The target is an LprI (lysozyme inhibitor) N-terminal domain-containing protein from unclassified Gammaproteobacteria. Its site is largely helical, with a mixture of charged, polar and hydrophobic side chains.

Target sequence: MIKKTITIMFIVCLAACQENLSYSYLMEHPFYLQKQLVKCQSKQKNSENKQTQCESVLTAAADFDLLLSEQWANSLQFGQRIMLAERDWISAKQELEQAKNLLETLQSKKQTSQLELSAASDRVMRAEKTYQHLAQEVRILLAVVSVTNHPE

The starting binder is a 125-residue nanobody: DVQLVESGGGLVQPGGSLRLSCAASGRTFSNYNMGWFRQAPGKAREFVVAIRWNGYTVDAVSLEGRFTISRDNAKNTVYLQINSLRPEDTAVYYCASRPGFSGGSLSEPESYDYWGQGTLVTVSS

Numbering runs sequentially along each chain, without an antibody scheme. All structures and outcomes here are computed predictions, and none comes from experiment. Each round edits the template, meaning the best design so far.

## Round 1: G100A, S102F

Q: How do G100A and S102F, in the binder's CDR3 loop, fare?

A: The design ranks lower, so the start remains the template. Binder G100 grazes target Y23, and S102 grazes target Y23 and S24. Alanine keeps no steady contact, while phenylalanine rests against target H133. These contacts do not explain the drop, though losing glycine's flexibility may matter.

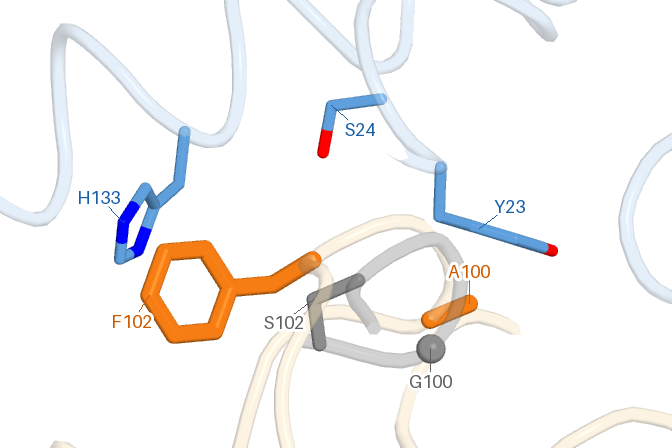
S102F and G100A are shown with target Y23, S24 and H133, with old side chains gray, new ones orange and target residues blue. In every panel, a dashed line is a polar contact in that particular model; the text counts only contacts that most of the models share.

## Round 2: T28Y, N31L, R52K

Q: What follows from T28Y and N31L in CDR1, with R52K in CDR2?

A: The variant ranks far lower and is dropped. In the template, T28 hydrogen-bonds to target D88, N31 hydrogen-bonds to target R81 and E137, and R52 forms a salt bridge with target D63. The variant cannot be placed reliably, so its contacts are unknown and no single edit can be blamed.

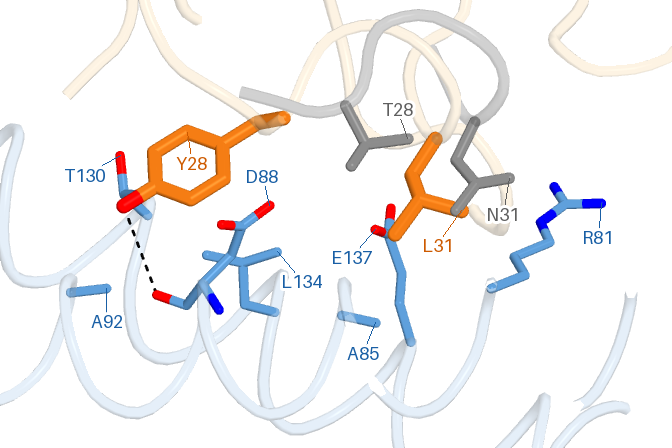
T28Y and N31L appear with target R81, D88, L134 and E137.

## Round 3: P99G, S102N

Q: What do P99G and S102N do in CDR3?

A: Together they rank lower, and the template stays. Binder P99 lies against target H133, a contact glycine gives up. Binder N102 and D113 now hydrogen-bond to that histidine, while F101 loses target L141. The new bonds may not make up for proline's packing and rigidity.

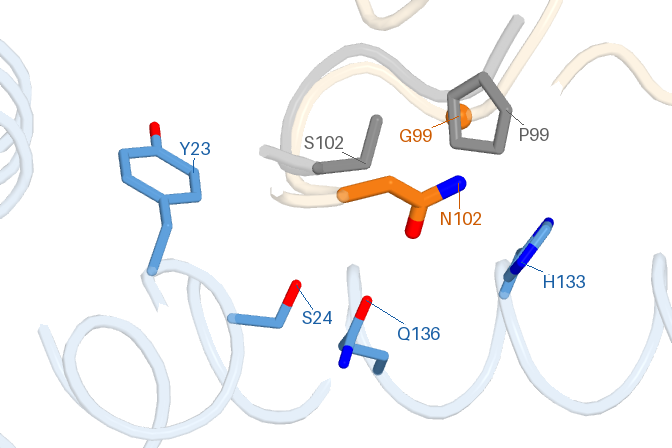
S102N and P99G are shown with target Y23, S24, H133 and Q136.

## Round 4: N33S, P99G, S102N

Q: What if N33S in CDR1 accompanies P99G and S102N?

A: This also ranks lower than the template and is discarded. Binder position 33 has no steady contact before or after. G99 and N102 only brush target H133, binder D113 gains a hydrogen bond to it, and F101 again loses target L141.

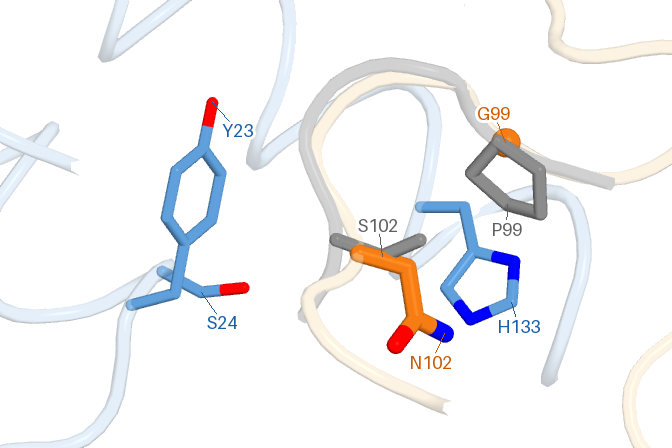
S102N and P99G appear beside target Y23, S24 and H133.

## Round 5: R52Y, N54P, D113S

Q: How do R52Y and N54P in CDR2 combine with D113S in CDR3?

A: They rank far lower, leaving the template unchanged. There, R52 pairs with target D63, N54 hydrogen-bonds to the same aspartate and touches target L66, and D113 pairs with target K129. No trustworthy arrangement emerges for the variant. Removing complementary charges is a plausible cause, as is proline's constraint on the backbone.

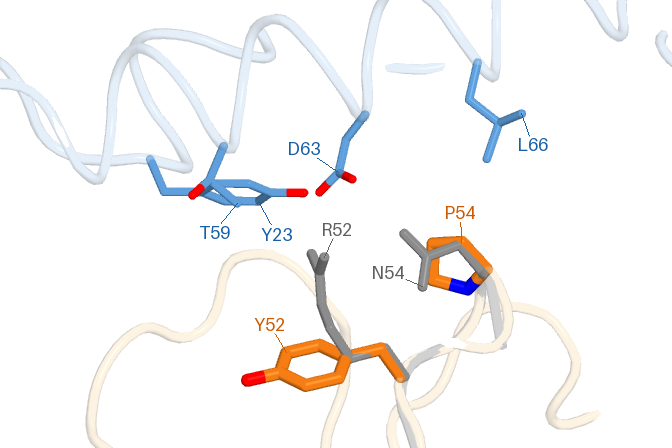
R52Y and N54P are laid onto the earlier design's pose, beside target Y23, T59, D63 and L66.

## Round 6: T28I, S102R

Q: Where do T28I in CDR1 and S102R in CDR3 leave the design?

A: It ranks lower and is not kept. Isoleucine lacks threonine's hydroxyl and merely skims target A85 and D88, losing the hydrogen bonds to the latter. Binder R102 gains a hydrogen bond to target H133, which apparently does not compensate.

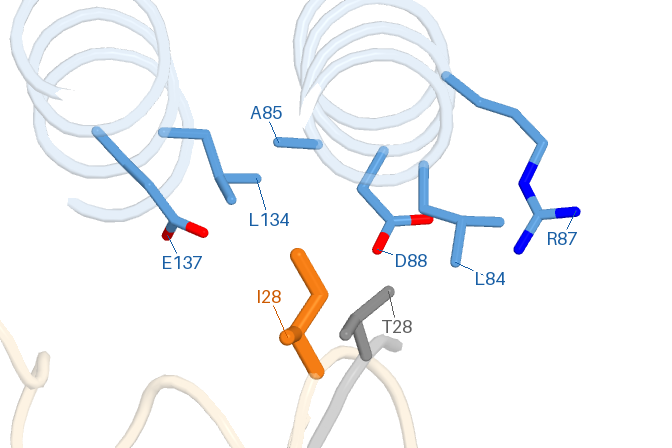
T28I is shown with target L84, A85, R87 and D88.

## Round 7: N54L, D113L

Q: What comes of N54L in CDR2 and D113L in CDR3?

A: The pair ranks far lower, so the template holds. Leucine's side chain can supply neither N54's hydrogen bond to target D63 nor D113's salt bridge with target K129. That may explain the fall, but the modelled complex is too uncertain to show new contacts.

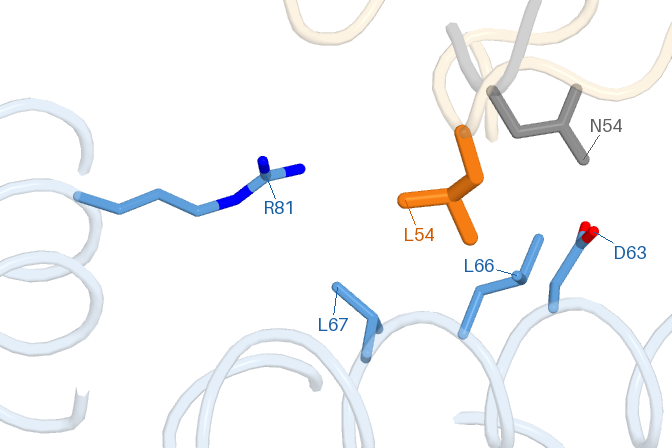
N54L appears with target D63, L66, L67 and R81.

## Round 8: R52S, N54H

Q: How does the design respond to R52S and N54H in CDR2?

A: It ranks far lower and is set aside. Both original residues engage target D63, and the variant has no dependable placement. Serine is short and uncharged, so losing the salt bridge is a likely contributor, although the histidine's effect cannot be separated.

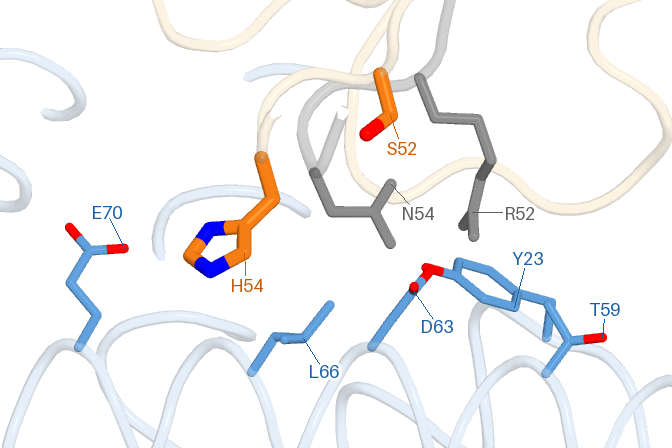
N54H and R52S are shown with target T59, D63, L66 and E70.

## Round 9: N31R, F101H, G103M

Q: What happens with N31R in CDR1, plus F101H and G103M in CDR3?

A: The result ranks far lower, and the template stays. In it, F101 nestles among target L67, E137, I140 and L141, while G103 grazes target Y23 and S24. Histidine may be too polar for that mostly hydrophobic patch, and binder R31 may repel target R81. With no reliable pose, both remain conjectures.

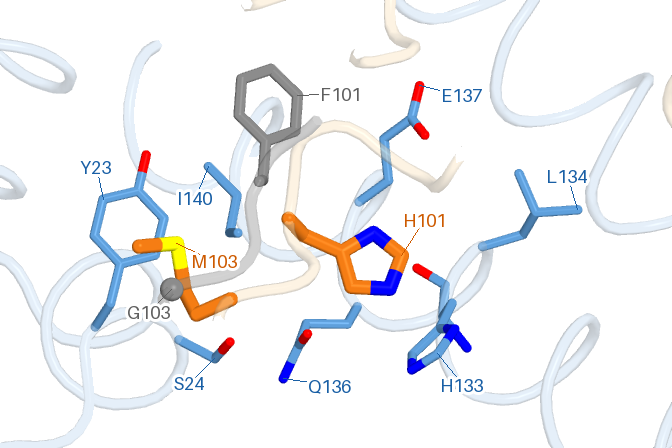
F101H and G103M are laid onto the earlier design's pose, near target Y23, S24, E137 and I140.

## Round 10: R27S, P99Y, F101N

Q: How does R27S in CDR1 fare with P99Y and F101N in CDR3?

A: This combination ranks far lower and is dropped. It replaces binder residues that lean on target D88, H133 and the hydrophobic patch, respectively. The new contacts cannot be established, but a small, polar asparagine probably substitutes poorly for the phenyl ring.

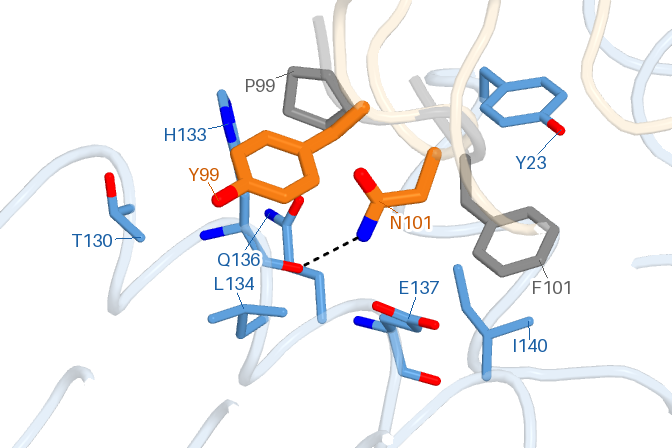
F101N and P99Y appear with target Y23, H133, E137 and I140.

## Round 11: R52K, N54S, Y56R

Q: What do R52K, N54S and Y56R do together in CDR2?

A: The design ranks higher and becomes the template. Binder K52 preserves the salt bridge with target D63. S54 gives up the hydrogen bond there and only brushes target L66, while binder position 56 has no steady contact either way. Binder F101 also loses target I140. The contacts do not explain the gain, and no edit can take sole credit.

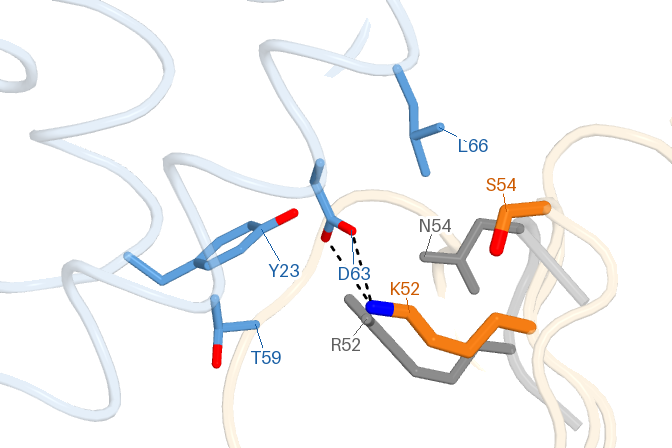
R52K and N54S are shown with target Y23, T59, D63 and L66.

## Round 12: S54N, Y114I

Q: What follows from the reversion S54N in CDR2, with Y114I in CDR3?

A: The variant ranks lower, so the round 11 template stays. Binder N54 regains target D63 and L66, and F101 regains target I140. However, isoleucine loses Y114's hydrogen bond to target T130, and binder T28 loses its bonds to target D88. These losses may outweigh the recoveries.

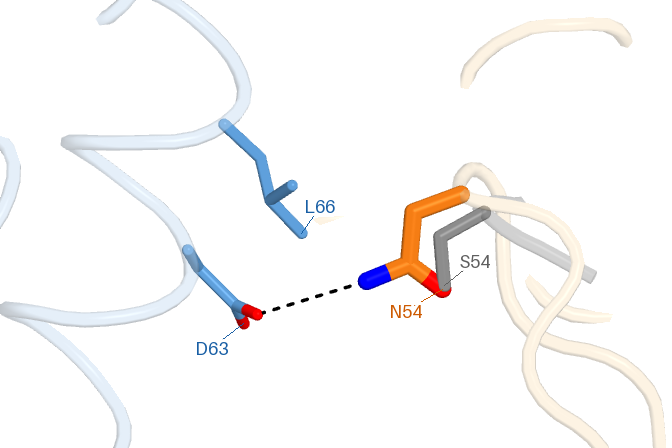
S54N appears beside target D63 and L66.

## Round 13: T28Y, N31L, S102D

Q: How do T28Y and N31L in CDR1 fare alongside S102D in CDR3?

A: They rank about level with the template, which is retained. The binder shifts, and CDR1 trades its earlier hydrogen bonds for packing: Y28 lies against target D88, A92, T130 and L134, and L31 against target H133, L134 and E137. Binder D102 forms a salt bridge with target K129, while S30 and W53 gain hydrogen bonds to target E137 and Y23, respectively. The contrast with round 2 suggests that these CDR1 edits depend on their sequence context.

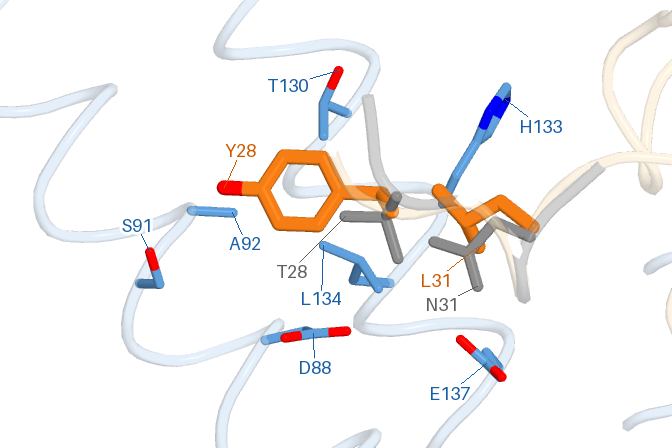
T28Y and N31L are shown with the old binder laid onto the new pose, near target D88, A92, H133, L134 and E137.

## Round 14: N31D, S102P, D113Q

Q: What results from N31D in CDR1, with S102P and D113Q in CDR3?

A: The design ranks far lower and is discarded. Binder D31 pairs with target R81 but sits near the like-charged E137. Q113 loses the salt bridge with target K129, T28 its bonds to target D88, and F101 its packing against target L67. Repulsion and these losses plausibly outweigh new contacts from binder P102 to target H133, and from binder S54 and R56 to target D63.

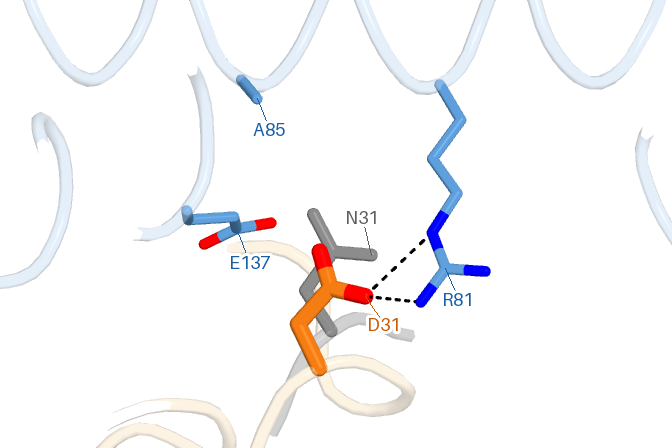
N31D appears with target R81, A85 and E137.

## Round 15: S102A, G103N

Q: Where do S102A and G103N in CDR3 leave the design?

A: It ranks higher and becomes the template. Where glycine only grazes target Y23, binder N103 hydrogen-bonds to the backbone of target Y23 and S24, and also to the serine's side chain. A102 makes only glancing contacts. Binder F101 loses target L141 but gains Y23, M27 and I140. The asparagine's network is a likely explanation, though neither edit is tested alone.

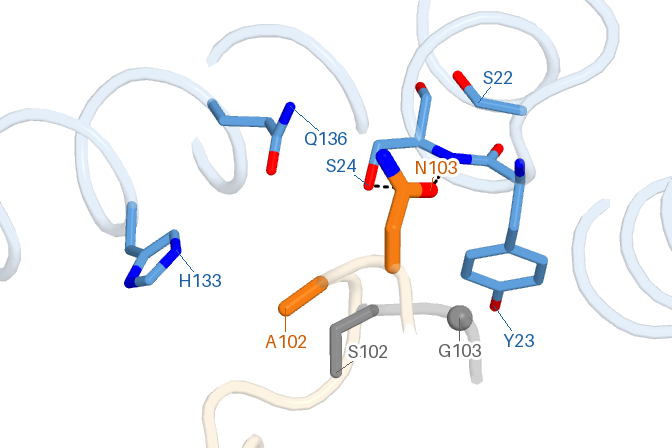
G103N and S102A are shown with target S22, Y23, S24, H133 and Q136.

## What this target wants

The best design comes from round 15, carries R52K, N54S, Y56R, S102A and G103N, and ranks far higher than the start, with a confidently predicted interface.

Final sequence: DVQLVESGGGLVQPGGSLRLSCAASGRTFSNYNMGWFRQAPGKAREFVVAIKWSGRTVDAVSLEGRFTISRDNAKNTVYLQINSLRPEDTAVYYCASRPGFANGSLSEPESYDYWGQGTLVTVSS

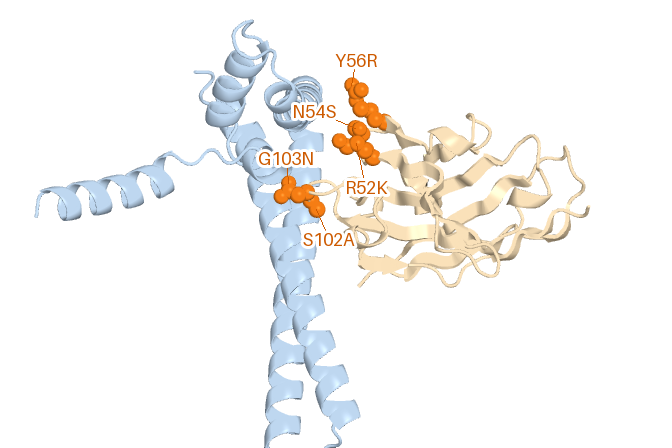
The whole final complex shows the target in pale blue and the binder in pale orange, with side chains that differ from the start as orange spheres.

The predictions favor hydrophobic packing, with binder F101 against target Y23, M27, L67 and I140, W53 against target L66 and L67, and P99 against target H133. They also favor matched charges: a positive side chain at binder position 52 for target D63, and a negative one at 113 for target K129. Neutral hydrogen-bonding residues complete the interface, with binder T28 for target D88, N31 for target R81 and E137, N103 for target Y23 and S24, and Y114 for target T130.

The lower-ranked designs argue against neutralizing binder position 52 or 113, making 101 polar, charging 31 or replacing P99. Extra contact from binder position 102 to target H133 does not in itself bring a higher rank. Because every round combines edits, these preferences for individual positions remain inferences.